# A helical minibinder for an AMOP domain-containing protein

The target is an AMOP domain-containing protein from Euteleostomi.

Target sequence, possibly a single domain: MSCKSEFLKKYMHKVVNDLPSCPCAYPTEVAYSTAEIYDRIKQKNFRWKDASGPKEKLEIYKPTARYCIRSMLSLESTTLAAQHCCYDDNMQLITRGKGAGTPNLISIEFSAELHYKVDILPWIICKGDWSRYNEARPPNNGQKCTENPSDEDYYKQFQEAREY

Starting binder: MSEYKRLLLEKLDRFFDDAIERFEAALRDPGLPERRRRQIEALLKFMPQIQSDQIELVARSDISEETIRRAIRALR

Co-folded model of the target and the binder:
Amino acid sequence: MSCKSEFLKKYMHKVVNDLPSCPCAYPTEVAYSTAEIYDRIKQKNFRWKDASGPKEKLEIYKPTARYCIRSMLSLESTTLAAQHCCYDDNMQLITRGKGAGTPNLISIEFSAELHYKVDILPWIICKGDWSRYNEARPPNNGQKCTENPSDEDYYKQFQEAREY
Amino acid sequence: MSEYKRLLLEKLDRFFDDAIERFEAALRDPGLPERRRRQIEALLKFMPQIQSDQIELVARSDISEETIRRAIRALR
Repeated sequence: MSCKSEFLKKYMHKVVNDLPSCPCAYPTEVAYSTAEIYDRIKQKNFRWKDASGPKEKLEIYKPTARYCIRSMLSLESTTLAAQHCCYDDNMQLITRGKGAGTPNLISIEFSAELHYKVDILPWIICKGDWSRYNEARPPNNGQKCTENPSDEDYYKQFQEAREY
Repeated sequence: MSEYKRLLLEKLDRFFDDAIERFEAALRDPGLPERRRRQIEALLKFMPQIQSDQIELVARSDISEETIRRAIRALR
């Protein structure tokens, strides 16, 4: 089953350049409020909001992720996109595989309904084929965090994805 | 093509048509903040192509009725 969009790959490349890089560790202050974190690559501060609650249904959409965050829209945002980062039980960034966060083309802050139809529906239609989904929406590791999961676990996930 | 898949395609196509119309109407509002205007204009340049890609994704995929029902429920 093919779950790809050549247009989306091109458009996502344009929008992700202005998004912040994912922190290597889950910023625990987001559990209580928004967090403002300096991004050394973009050389400015970004605000982040927790995305770990039950409504996120992580066990379905980002299996193996325990926590997630989303970047918030700002007055200086040129697009309606948001960065999305997910973390394992040890609060370490998941950089690849089925639990890795993936950028949202449409921030839920702008429109939850449009976000679901543009960002979530393709994942549902493709039965969680994260390997094809991630081609158009590549997980961010601009901070060069330690690869997670390990090569062995990643290969196993990749083999499982091919079987669907 | 199953009846559920046809229903999903119709709902999705109508949603995007309606969204495009709403955004075009918002751009005609002189009170719309300029930053929001630029964001909506950028999105509208690509909305018809996003719509076409989503419709093609659904139409070309070999989707079970269970997956289609799940997708319809998620769309609410």

All structures and binding effects described here are predicted by computation rather than measured.

## Helix 2 and its neighbours

Trial 1 makes the replacement I50S in binder helix 2, where the isoleucine rests against target F7. The predicted effect is strongly negative, and the starting design remains the parent sequence. No reliable binding mode emerges, probably because a small, polar serine cannot cover this hydrophobic surface.

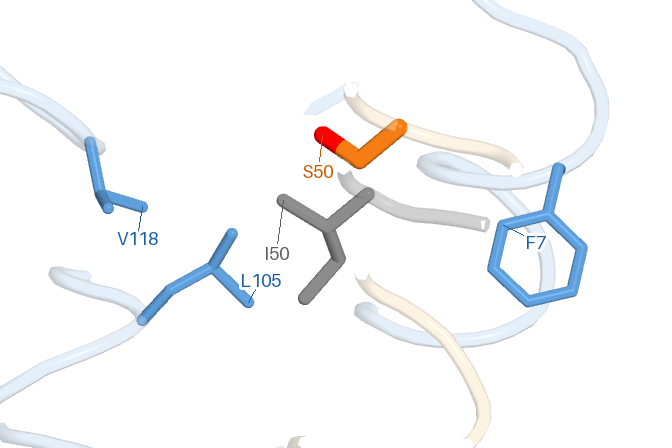
I50S beside target F7, L105 and V118, with the old side chain gray, the new one orange and target residues blue. Only one of the repeated predictions is pictured each time, with dashes for its possible hydrogen bonds; a bond that most other predictions lack is treated as absent in the text.

Trial 2 introduces Q39E/Q54N/I63T. Binder Q39 and Q54 hydrogen-bond to the target backbone at S77 and V118 respectively, while I63 touches target I125. The variant is far inferior by the score, and its placement is uncertain. Added charge, shorter reach or lost hydrophobic surface could each contribute.

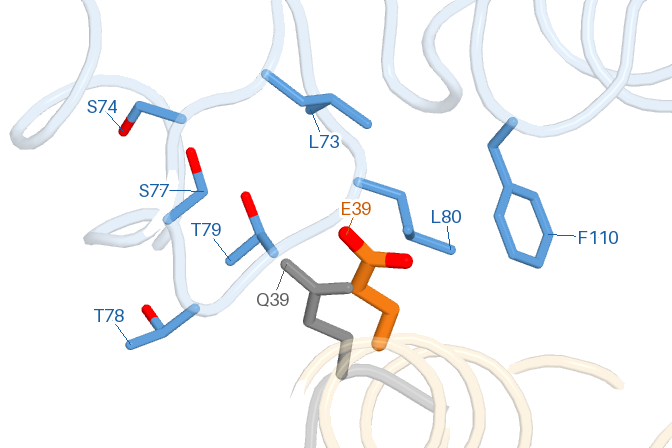
Q39E near target S77, T78, L80 and F110.

Trial 3, F16I/M47Q/R70K, alters all three binder helices. F16 contacts target V118, while M47 and R70 only graze target L114 and I124. The predicted effect is large and negative. Without a dependable model of the complex, no single replacement can be blamed.

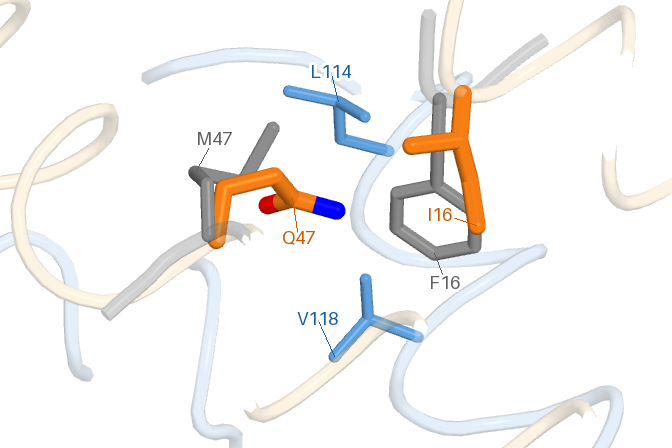
F16I/M47Q with target L114 and V118.

In trial 4, F15L/Q39G/L43F, the original F15 lies against target E113, L114 and K117, and binder Q39 and L43 share target L80. By the score the result is far inferior, with no well-defined complex. Glycine may destabilize helix 2, or the larger residue at 43 may crowd the interface. The parent sequence is unchanged.

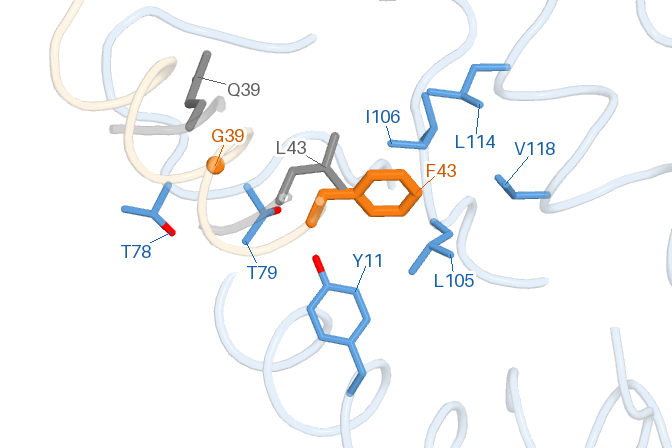
Q39G/L43F among target Y11, T78, L105, I106 and L114.

## The surface around target F110

Trial 5 adds a hydroxyl in helix 1 through F23Y, where the phenylalanine touches target F110 and L114. This design is far superior by the score and becomes the parent sequence. Y23 keeps the contact with target F110, binder Q39 and L43 join it there, and R38 reaches target T78. The hydroxyl shows no hydrogen bond to the target, so the benefit may come from a better fit of the surrounding residues.

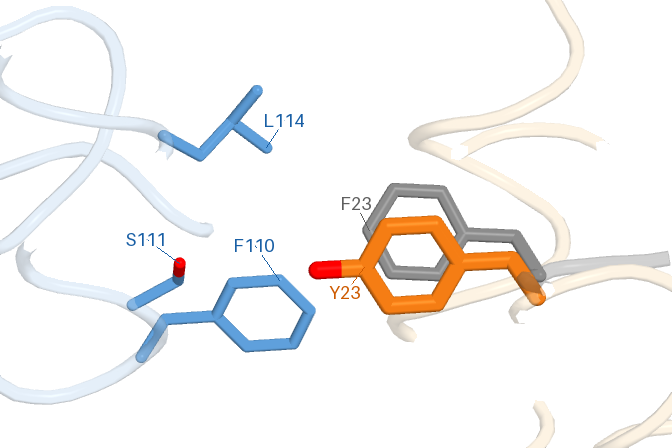
F23Y beside target F110, S111 and L114.

Trial 6 applies L43A/F46I/S61T. Binder L43 contacts target L80, F110 and L114, F46 meets target F7 and Y11, and loop residue S61 brushes target M1 and I125. The predicted effect is positive, and all three replacements are kept. A43 retains target F110, I46 retains target Y11, and T61 touches target I125 while hydrogen-bonding to the S2 backbone. Binder R36 and R60 also gain bonds to the target backbone, although D62 loses its salt bridge to target K127. Smaller side chains may let helix 2 settle closer, but their individual shares are unknown.

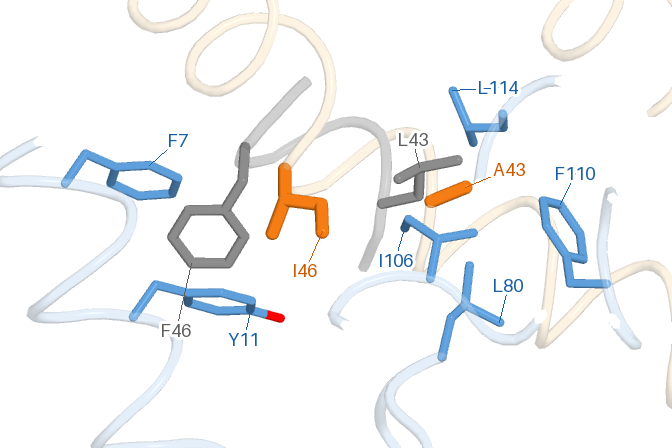
L43A/F46I facing target F7, Y11, L80 and F110.

## The target helix bearing K117, and the patch at S5

Trial 7 brings in W at the start of the interface and two changes near the binder's C terminus: F15W/A74S/L75F. Binder F15 touches target E113, L114 and K117, A74 touches target Y116, and binder L75 meets target K117. The variant is superior by the score and is carried forward whole. W15 keeps the old contacts and hydrogen-bonds to target E113, while the backbone bond to target K117 passes from position 75 to S74. The indole NH, which phenylalanine lacks, is a plausible contributor, though it is not tested alone.

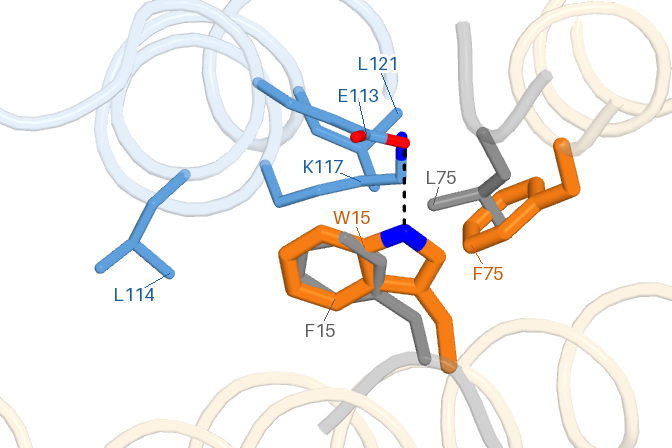
Binder F15W/L75F against target E113, L114, K117 and L121.

Trial 8, D53E, lengthens a helix 2 acid that hydrogen-bonds to target S5 and touches target F7. The predicted effect is neutral, so D53 stays. Glutamate preserves both interactions, suggesting that either length serves.

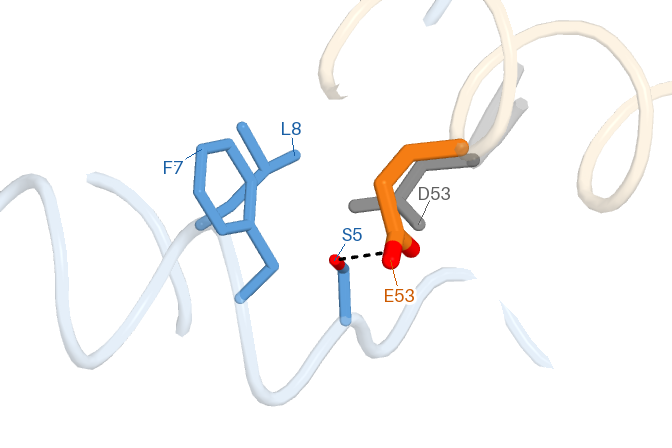
D53E near target S5, F7 and L8.

Trial 9 combines Y23H/A71H/F75M. Binder Y23 rests on target F110 and F75 on target K117, while A71 in helix 3 scarcely reaches target L121. The combination is inferior by the score and is dropped. H23 and M75 keep those partners, and H71 hydrogen-bonds to target Y116, but binder S74 and T67 lose contact with target Y116 and I124. The added bulk may displace helix 3, or the two larger aromatic rings may be missed.

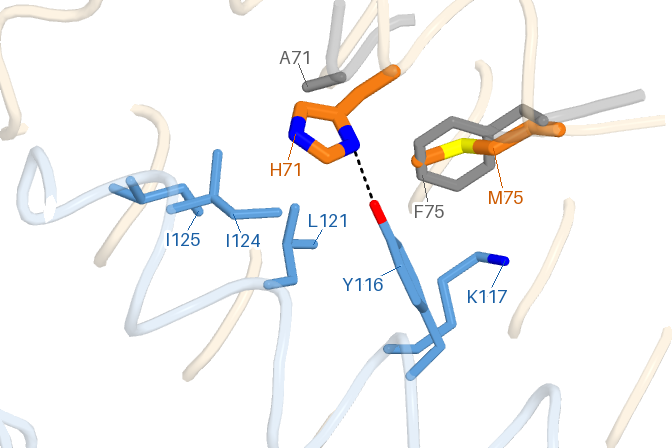
A71H/F75M with target Y116, K117, L121 and I124.

## The binder's first loop and the early turns of helix 2

Trial 10, D29N, removes a charge from a binder loop residue with no persistent target contact. The variant is level with the parent sequence by the score and is not adopted. N29 also lacks a steady partner, which probably explains the indifference.

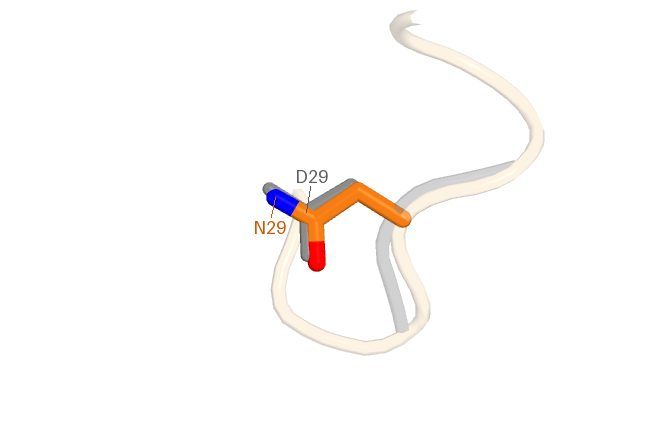
D29N, with no target residue close enough to be drawn.

Trial 11 makes Y23L/I46F/T67L. In the parent sequence, Y23 touches target F110, I46 touches target F7, Y11 and L105, and T67 in helix 3 touches target I124. The predicted effect is negative, and nothing is kept. F46 adds target I106 and L67 shifts to target K127, but binder R36 and Q39 both lose their hold on target F110. Disturbing that cluster may outweigh the added packing.

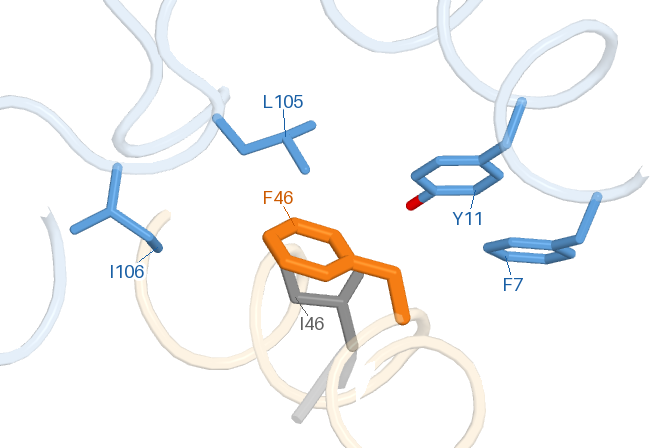
I46F among target F7, Y11, L105 and I106.

Trial 12 reverses a charge with R35E, where the arginine hydrogen-bonds to the target L73 backbone and leans on target L75. By the score, little changes, and R35 remains. E35 loses the bond but keeps the packing, so that bond seems dispensable.

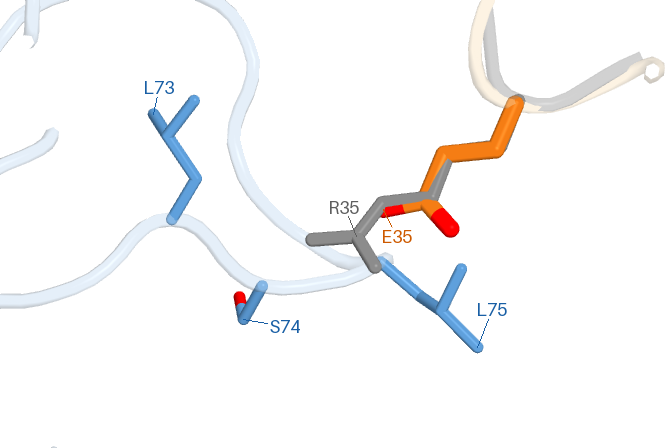
R35E beside target L73, S74 and L75.

In trial 13, A42I enlarges a helix 2 residue that only skims target T78 and L80. The predicted effect is negligible, and A42 is retained. Isoleucine fits against target T78, T79 and L80, so this loop apparently offers room but little reward for filling it.

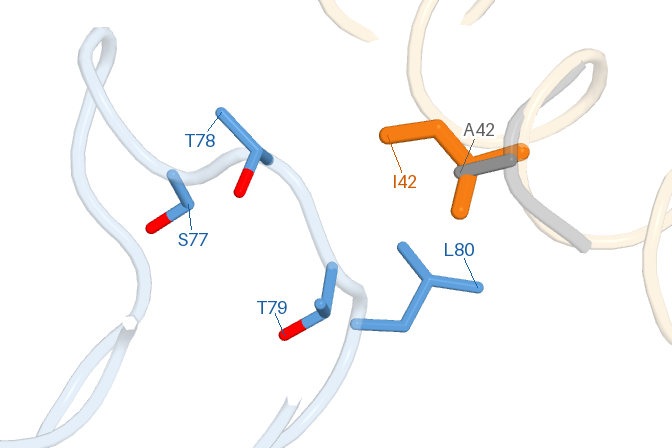
A42I along target S77, T78, T79 and L80.

Trial 14 introduces R38K/I46K/A71R. Binder R38 and A71 lightly touch target L75 and L121 respectively, whereas I46 sits among target F7, Y11 and L105. Far inferior by the score, the variant is discarded. The binder adopts a different pose, with K46 forming a salt bridge to target D18. The cost of burying a charge in the hydrophobic patch is a likely cause, although the other replacements may contribute.

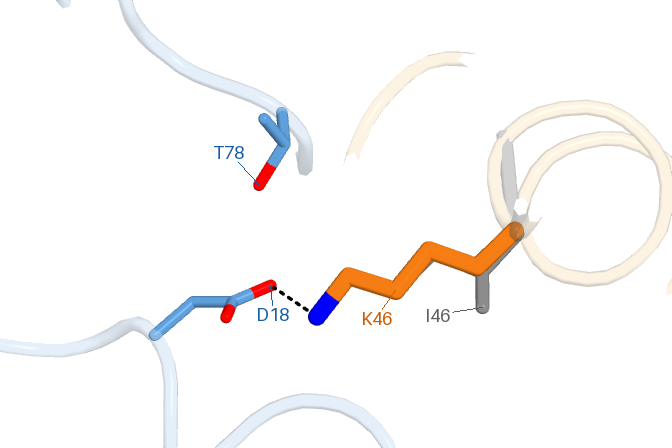
I46K near target D18 and T78, with the old binder laid onto the new pose.

## Around target L114 and the neighbouring loops

Trial 15, F16Y, adds a hydroxyl to a helix 1 ring that lies against target K117. The predicted effect is neutral, leaving F16 in place. Y16 makes only glancing contact with target L114, K117 and V118, which suggests that close packing here is not essential.

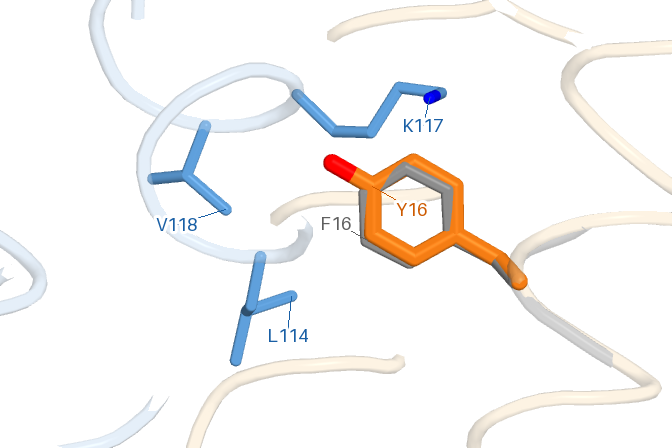
F16Y near target L114, K117 and V118.

Trial 16 applies R35Q/R36Q/Q49H in helix 2. The arginines hydrogen-bond to the target backbone at L73 and F110, and Q49 touches target F7. The variant is comparable by the score and is not taken up. Both bonds disappear, while Q35 still touches target L75 and H49 target F7. Such bonds may yield little because water can satisfy the same groups.

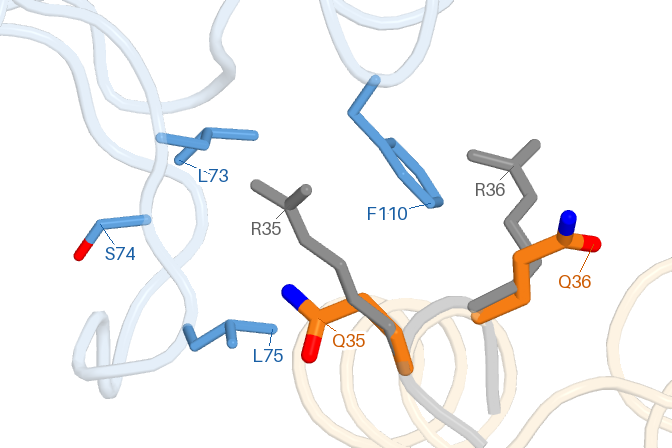
R35Q/R36Q with target L73, S74, L75 and F110.

Trial 17 makes R36E/A42E/M47L. Binder R36 bonds to the target F110 backbone, A42 grazes target T78 and L80, and M47 contacts target L114. The predicted effect is about nil, and the parent sequence stands. E36 loses steady contact, E42 gains a hydrogen bond to target Y11 and a salt bridge to target K14, and L47 keeps target L114. Gains and losses may cancel, or each may be small.

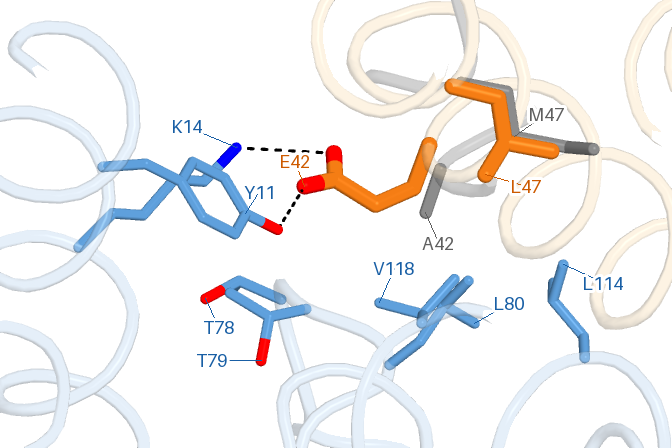
A42E/M47L among target Y11, K14, L80 and L114.

## The whole interface

The best design comes from trial 7 and carries F15W/F23Y/L43A/F46I/S61T/A74S/L75F. It is far superior to the start by the score, and its interface is confidently predicted.

Final binder: MSEYKRLLLEKLDRWFDDAIERYEAALRDPGLPERRRRQIEAALKIMPQIQSDQIELVARTDISEETIRRAIRSFR

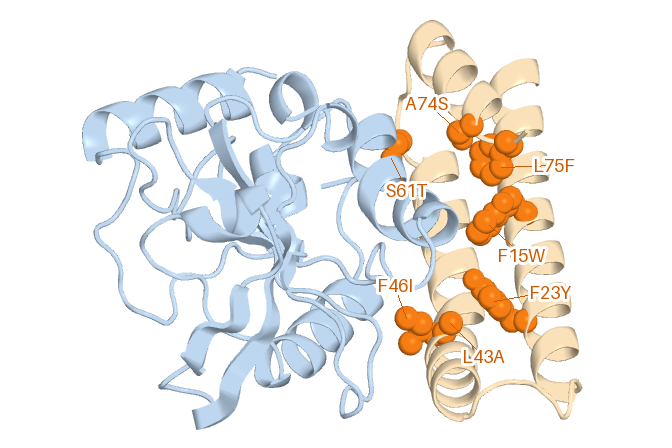
The final complex, with the target pale blue, the binder pale orange and side chains that differ from the start as orange spheres.

The predictions favor a binder that covers the target's hydrophobic patches with side chains of fitting size. The clearest evidence, from single replacements, supports tyrosine at binder position 23 against target F110, and a hydrophobic residue such as isoleucine at 50, near target F7, L105 and V118. Grouped replacements support a small residue at 43, isoleucine at 46 and threonine at 61, as well as tryptophan at 15, serine at 74 and phenylalanine at 75 around target K117. Binder L57, V58 and I63 cover target I125, and Q54 bonds to the target backbone, though none is tested alone.

Binder positions 29, 35, 36 and 42 appear tolerant, and either acid serves at 53. The predictions disfavor serine at 50 and, less certainly, a charge at 46, large aromatic rings at 43 and 46, and bulky polar residues at 71. Extra contacts at the rim are not enough by themselves to improve predicted binding.